Engineer: The site on this alphaproteobacterial response regulator mixes helix and loop, with greasy side chains lying beside charged and polar ones. How does an antibody cover the former without stranding the latter?

The target sequence is MTSALDRSLRILVAEDDAMIAFDVIDALAEFGCTASGPAATVKAALNKAEDPADQIDGALLDLDLRGERSYPVATALIRRNIPFAFTSGYGADAIEAAFRAYPCLLKPINRSDLLTVLRGFQTPADGADALNGLLCRKPDHTRGPEG

The starting antibody Fv is VH: DVQLQESGPSLVKPSQTLSLTCSVTGDRIILFIWSWIRKFPGNRLEYMGYVMLLDETAYNPSLKSRISITRDTSKNQYYLDLNSVTTEDTATYYCANPLRNYWGQGTLVTVSA VL: DIVLTQSPATLSVTPGNSVSLSCRASQSVKGYLHWYQQKSHESPRLLIKYVSRRDSGIPSRFRGRGRGTRFRLSINSVETEDFGMYFCQQSFSSHQTFGGGTKLEIK

Modelled complex:
């Protein structure tokens, strides 16, 4: 168990690419977390999100799961008061306006951004401020790469 | 820290509309599900309904034709409107997110001629 | 509607003794069962969510168990601050409901 977090978290990983899911699960394990899933479809992710026996502390939701948007999974998590962040290879413009208030990690996901998200799952008030800087934003050609 | 505060009238006449406001500080209401719950004399709790993302609502069927729960995310407030009240609507009203343990202090509303 | 029946209605206990409170649902709530405490002139306080998960800051003497339609809240070695009302609540249906409550009082 790493001391980077106050406790071990159980994180739903909704991701349809097996290699990306494996990399995320490995990164979670580095921080002493466990994974629920991975879930490759909206239906599989919903089953996990709505199963109270799976005591999920947070979720990482790919915006697109095999051609379906993950918004129904996000809605189920909100009903359960489970925090989450989207993951995406696309910019924030792909996210519906109603869902743009939620944190989003641009793929490829780095360890520092992941840790910021996980800390926000433990402490929502602290996480709200830190997570405001985490947007799914594609680099544009008038900006250099930035952290 | 998150704080919820109910505001509105403490006395309402029968047949009028009871309107309450919940003001939330310390977090953004757009992110969460928000409920109204009332406690009757005799210590019975009733879940009245909720509002959440995309203004989705669900209401207690016994209140269905009389209740409206809405929100204003720019003011960080959400609201209860209960139409056509009777003396049976006399209760302490709470705004809440129960599963996050967010509760207002409660406001007693008396319905009396 | 999913009816939650709590028993007993009143439970008298000497501090230091242990108690168990019952909540029975009229149909399965699939683990969407939560427990709250409410003391006089206070707002409710979440104790246990999803049958057995204690909320942050809740003492370990509070324990929940159950499945399907039958649930219990146990309080080991009751302390004087524990007296008050206890409610179960289900969130399985969008028509969420509370039980009628159990009053825990000093014997």

Analyst: Every structure and binding outcome here comes from prediction, not measurement. Numbering runs sequentially along each chain, with no antibody scheme. At the start, heavy CDR-H1 and CDR-H2 cover target Ile78, Ala98, Phe99, Ala101 and Tyr102, and heavy Glu56 pairs with target Arg79. CDR-H3 meets target Asn81, while the light chain lies against target Pro52 and Arg80 and reaches Asp57.

Engineer: The first round changes heavy Leu99 to Met, in CDR-H3. What happens?

Analyst: Predicted binding is essentially unchanged. Met rests against target Asn81 as Leu does, so one flexible nonpolar side chain seems to stand in for the other. Light Tyr50 loses its hydrogen bond to the target Arg80 backbone at no evident cost. The starting design remains the current lead.

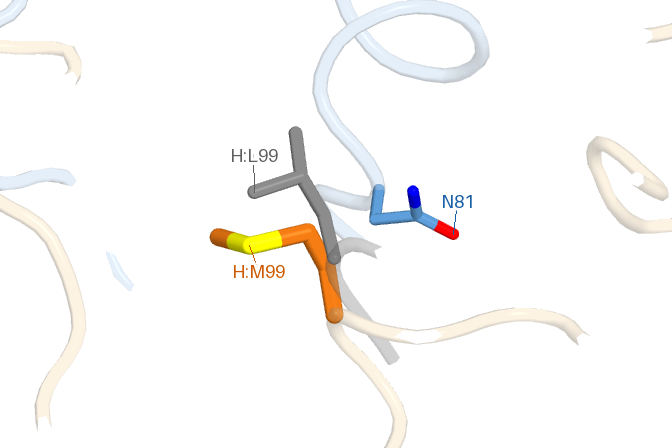
Heavy Leu99 to Met beside target Asn81, with the old side chain gray, the new one orange and target residues blue. Here and below, any dashes link polar atoms that lie close in one sampled model; the description keeps to bonds found in a majority of the models.

Engineer: What about light Tyr32 to Ser in CDR-L1, with light Arg53 to Lys in CDR-L2?

Analyst: The pair ranks far lower, and no reliable pose emerges. Tyr32 lies on target Pro52 and Arg80 and hydrogen-bonds to the Glu50 backbone, while Arg53 forms a salt bridge with target Asp57. Ser gives up the ring, and Lys keeps the charge but not the forked guanidinium group. Either could be responsible.

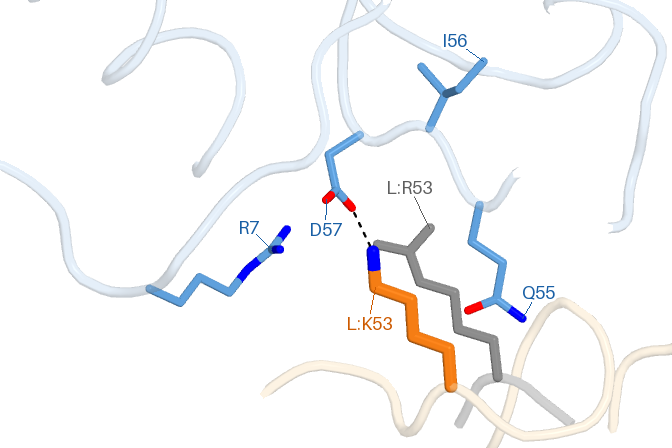
Light Arg53 to Lys, with target Arg7, Gln55, Ile56 and Asp57.

Engineer: And heavy Leu53 to Arg, in CDR-H2?

Analyst: The calculation strongly disfavors it and cannot place the antibody with confidence. Leu53 sits among target Ile78, Ala98, Phe99 and Tyr102. A long, charged side chain there would probably have to shed water without finding a compensating partner.

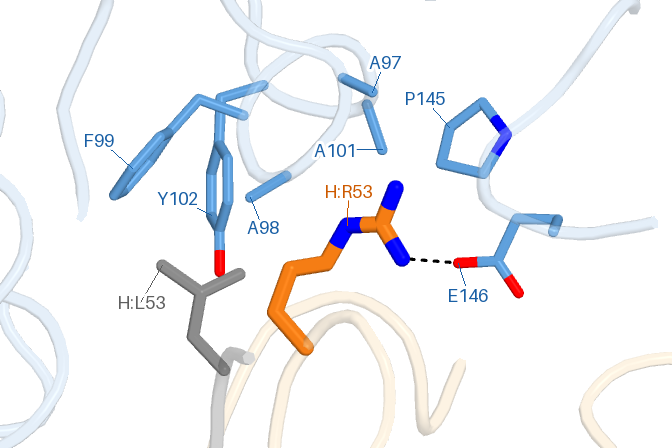
Heavy Leu53 to Arg, with target residues including Ala98, Phe99 and Tyr102.

Engineer: How does heavy Tyr50 to Gln in CDR-H2 fare alongside heavy Arg100 to Tyr in CDR-H3?

Analyst: Predicted binding is sharply reduced, with no dependable pose. Tyr50 only grazes target Arg79, whereas Arg100 both hydrogen-bonds to target Asn81 and lies against it. That makes Arg100 the likelier loss, though this round cannot separate them.

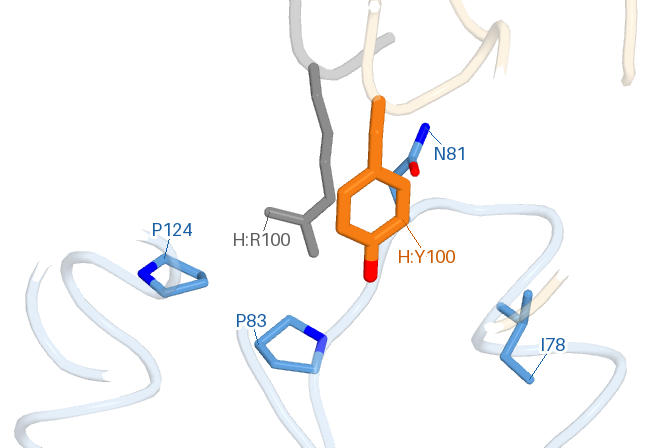
Heavy Arg100 to Tyr, with target Ile78, Asn81, Pro83 and Pro124.

Engineer: What does light Ser94 to Asn do, in CDR-L3?

Analyst: It ranks about level with the current lead and is not kept. Neither residue makes lasting contact with the target, which fits an even exchange of small polar groups.

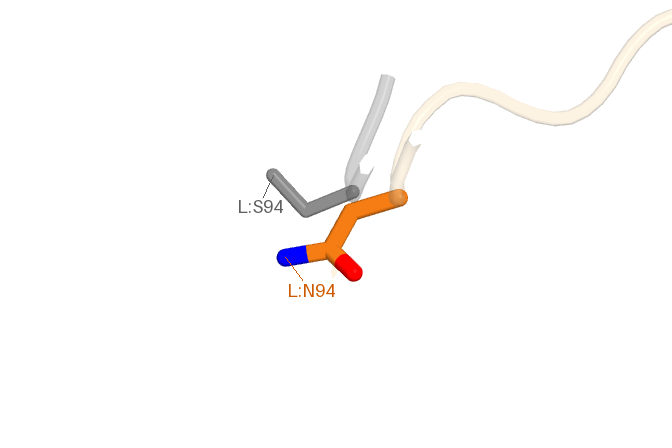
Light Ser94 to Asn, with no target residue near enough to be drawn.

Engineer: Next is heavy Asp27 to Lys in CDR-H1, with heavy Leu53 to Tyr.

Analyst: The predicted effect is strongly negative, and the pose becomes uncertain. Asp27 merely brushes target Ala128, while Leu53 occupies the nonpolar patch around target Ile78 and Phe99. Tyr may be too bulky there, but the charge reversal at heavy 27 could also contribute.

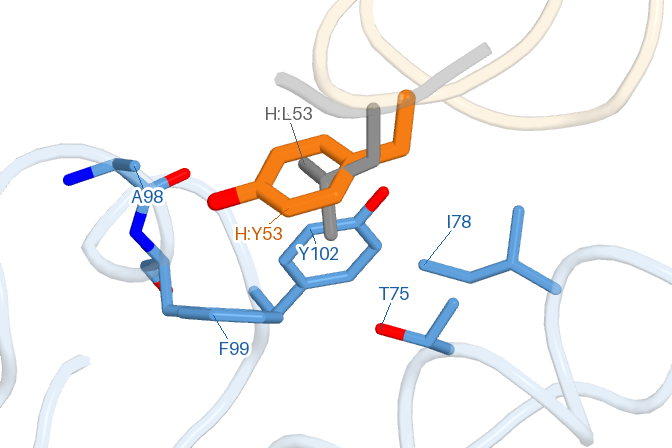
Heavy Leu53 to Tyr, with target Thr75, Ile78, Ala98, Phe99 and Tyr102.

Engineer: Suppose we change heavy Arg100 to Leu and light Arg53 to His.

Analyst: That is computed to be very unfavorable, with no trustworthy pose. Leu's side chain cannot hydrogen-bond to target Asn81, and His, shorter and mostly neutral, is a poor replacement in the salt bridge to target Asp57. Any relief from removing a positive charge near target Arg7 apparently falls short. The blame cannot be divided.

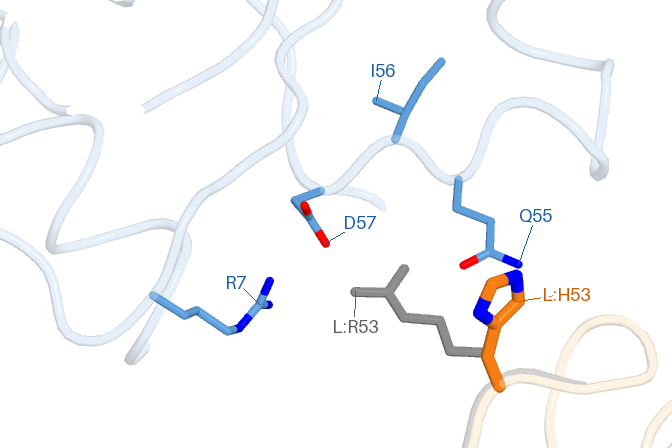
Light Arg53 to His, overlaid on the earlier design's pose, with target Arg7, Gln55, Ile56 and Asp57.

Engineer: What comes of heavy Phe32 to Thr in CDR-H1, with light Tyr50 to Trp in CDR-L2?

Analyst: Predicted binding stays about the same, so the current lead stands. Phe32 hardly reaches target Ile78, while Thr hydrogen-bonds to target Asn81. Trp still lies on target Arg80 but lacks Tyr50's hydrogen bonds to it and the packing on Pro52. A gain may offset a loss, or both may matter little.

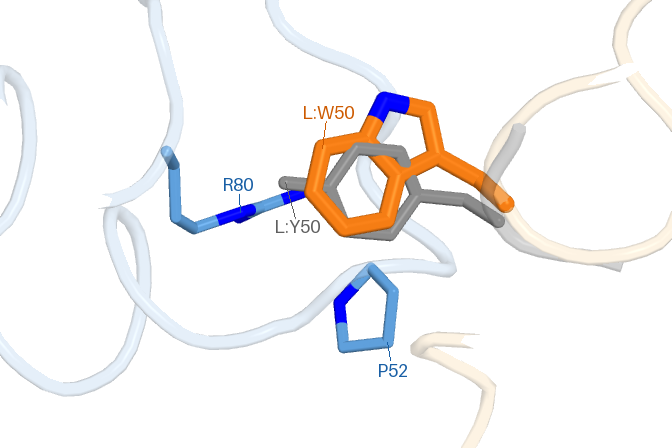
Light Tyr50 to Trp, with target Pro52 and Arg80.

Engineer: And light Tyr32 to Leu, on its own?

Analyst: It ranks much lower, and the model settles on no convincing pose. Leu is hydrophobic, but offers neither a hydroxyl for the target Glu50 backbone nor a flat face for Pro52 and Arg80. With Ser in the earlier pair, this suggests that something about the tyrosine matters, without showing which part.

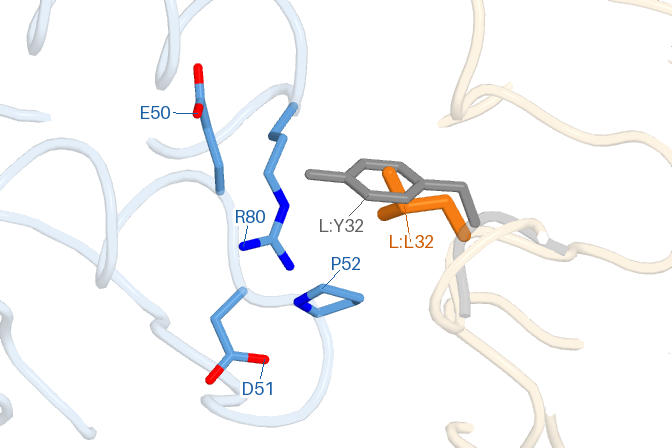
Light Tyr32 to Leu, overlaid on the earlier design's pose, with target Glu50, Asp51, Pro52 and Arg80.

Engineer: How about heavy Leu53 to Val, together with light Ser94 to Asn?

Analyst: Predicted binding is improved, and both substitutions enter the current lead. Asn94 still has no stable contact and was neutral alone, so Val is the probable cause. It keeps target Ile78 and Phe99 while releasing Ala98 and Tyr102. Meanwhile heavy Ile33 gains packing on target Arg79, heavy Met52 on Thr75, and heavy Leu54 on Phe99. The shorter side chain seems to let its neighbors settle closer.

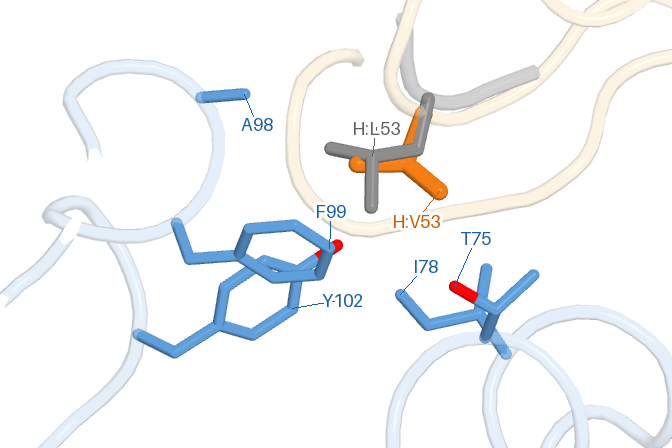
Heavy Leu53 to Val, with target Thr75, Ile78, Ala98, Phe99 and Tyr102.

Engineer: From there, what does heavy Leu54 to Thr do, in CDR-H2?

Analyst: It is heavily disfavored by the calculation. Leu54 covers target Ala98 and Phe99, but the smaller, more polar Thr reaches only Ala98. Heavy Val53 also loses target Ile78 and Phe99, and heavy Met52 loses Thr75. Heavy Phe32 and Ile33 gain some packing, but apparently too little to make up for a loosened CDR-H2.

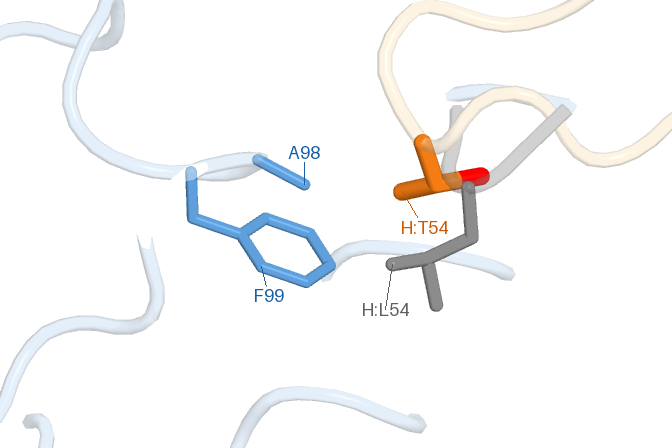
Heavy Leu54 to Thr, with target Ala98 and Phe99.

Engineer: What about heavy Arg100 to Tyr by itself?

Analyst: Predicted binding drops steeply, leaving no credible pose. This isolates a substitution seen earlier only in a pair. Tyr can hydrogen-bond too, but its rigid, uncharged ring presumably cannot follow Arg's path along target Asn81.

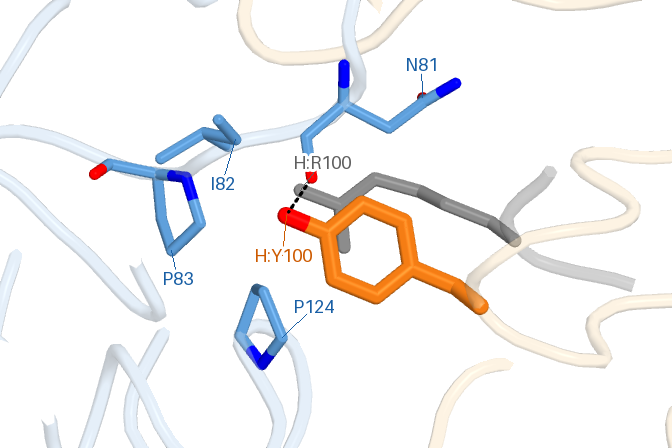
Heavy Arg100 to Tyr, with target Asn81, Ile82, Pro83 and Pro124.

Engineer: Now take heavy Ile33 to Leu in CDR-H1, with heavy Val53 to Leu.

Analyst: The combination ranks far below the current lead. Ile33 packs against target Arg79, whereas Leu only skims Ile78, Arg79 and Asn81. Leu53 regains target Ala98, but heavy Met52 loses target Thr75 and heavy Leu54 loses Phe99. The closer fit that arrived with Val seems undone, though each substitution's share is unknown.

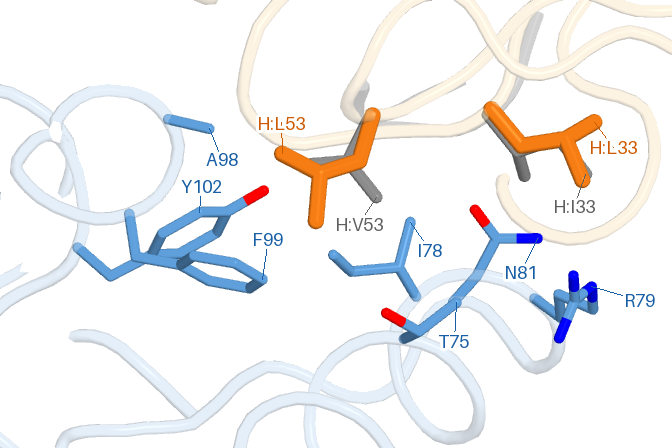
Heavy Val53 to Leu and heavy Ile33 to Leu, with target residues including Ile78, Arg79, Asn81 and Phe99.

Engineer: What is the result for light Tyr32 to Phe?

Analyst: The predicted effect is positive, and Phe joins the current lead. In the preceding lead, Tyr32 hydrogen-bonds to the target Glu50 backbone and rests on Pro52. Phe forfeits that bond but packs on both Pro52 and Arg80. Given the Leu and Ser variants, I infer that the ring is what counts, since aromatic faces suit both proline and arginine.

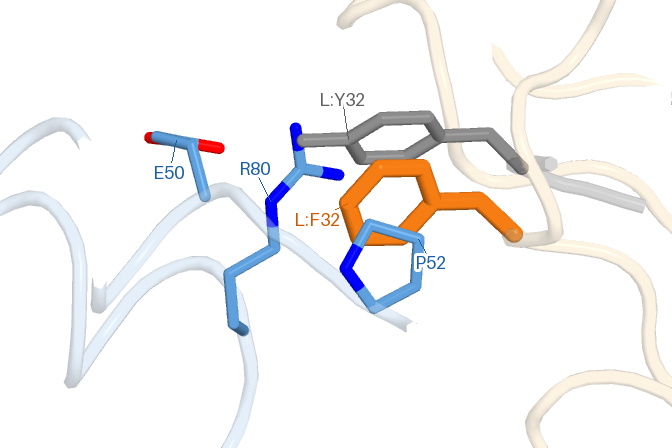
Light Tyr32 to Phe, with target Glu50, Pro52 and Arg80.

Engineer: And heavy Leu31 to Phe in CDR-H1, with light Phe92 to Gly in CDR-L3?

Analyst: Predicted binding is reduced, so neither is kept. Phe31 still packs on target Ala101 and Tyr102 but lacks Leu's backbone hydrogen bond to Tyr102, and Gly92 gives up a faint touch on target Arg80. Heavy Phe32 and Ile33 gain packing, while heavy Arg28 loses a bond to the target Ala101 backbone and CDR-H2 loses contacts with Thr75 and Phe99. The heavy loops may shift, but the contacts single out no cause.

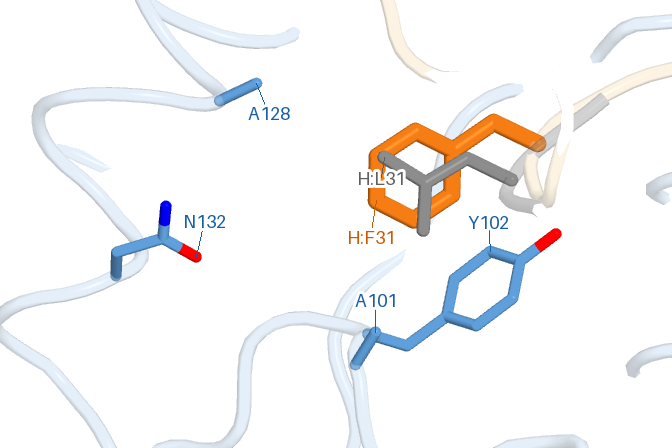
Heavy Leu31 to Phe, with target Ala101, Tyr102, Ala128 and Asn132.

Engineer: What happens with heavy Leu31 to Arg and heavy Ile33 to Gln?

Analyst: The calculation favors the pair, which becomes the current lead. Position 31 leaves target Ala101 and Tyr102, and Arg hydrogen-bonds to the Gly120 backbone. Gln33 replaces packing on target Arg79 with a bond to its backbone, while its own backbone bonds to Asn81. Heavy Asp27, Ile30 and Phe32 gain packing on target Pro124, Tyr102 and Asn81, respectively. Lost are heavy Leu54 on target Phe99, heavy Leu99 on Asn81, and light Tyr50's bond to the Arg80 backbone. Satisfying exposed backbone groups plausibly outweighs this, but neither substitution earns the credit alone.

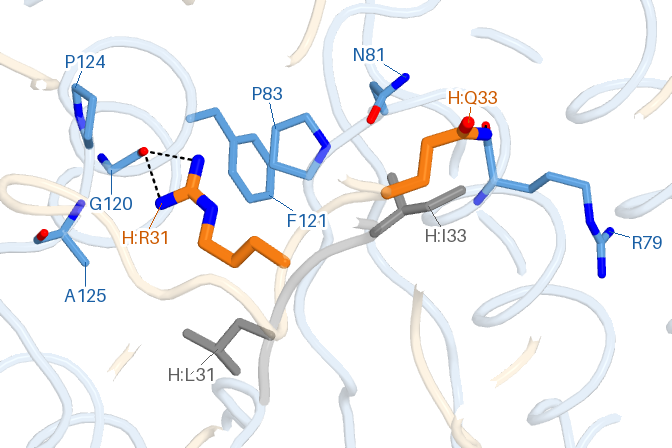
Heavy Leu31 to Arg and heavy Ile33 to Gln, with target residues including Arg79, Asn81 and Gly120.

Engineer: Which design comes out best overall?

Analyst: That one, which ranks far above the start and has a confidently predicted interface. It carries heavy Arg31, Gln33 and Val53, with light Phe32 and Asn94.

Its sequence is VH: DVQLQESGPSLVKPSQTLSLTCSVTGDRIIRFQWSWIRKFPGNRLEYMGYVMVLDETAYNPSLKSRISITRDTSKNQYYLDLNSVTTEDTATYYCANPLRNYWGQGTLVTVSA VL: DIVLTQSPATLSVTPGNSVSLSCRASQSVKGFLHWYQQKSHESPRLLIKYVSRRDSGIPSRFRGRGRGTRFRLSINSVETEDFGMYFCQQSFSNHQTFGGGTKLEIK

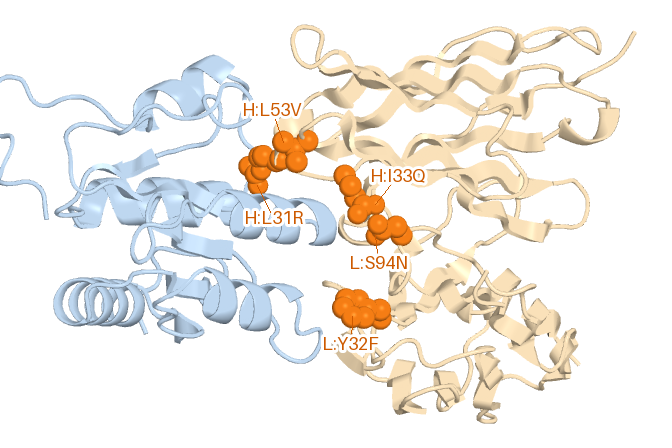
The final complex, with the target pale blue, the binder pale orange and side chains that differ from the start as orange spheres.

Engineer: So what does this target want from a binder?

Analyst: The predictions favor nonpolar CDR-H2 side chains over target Ile78, Ala98 and Phe99, with compact Val at heavy 53 and Leu at heavy 54. They favor an aromatic ring at light 32, preferably Phe, against target Pro52 and Arg80. Around target Asn81 and the nearby backbone, they favor hydrogen bonding from heavy Arg100 and, as a pair, heavy Arg31 and Gln33. The salt bridges from heavy Glu56 to target Arg79 and light Arg53 to target Asp57 persist, though neither is tested alone.

The calculations argue against charge, and probably bulk, at heavy 53, Thr at heavy 54, Tyr at heavy 100, and losing the ring at light 32.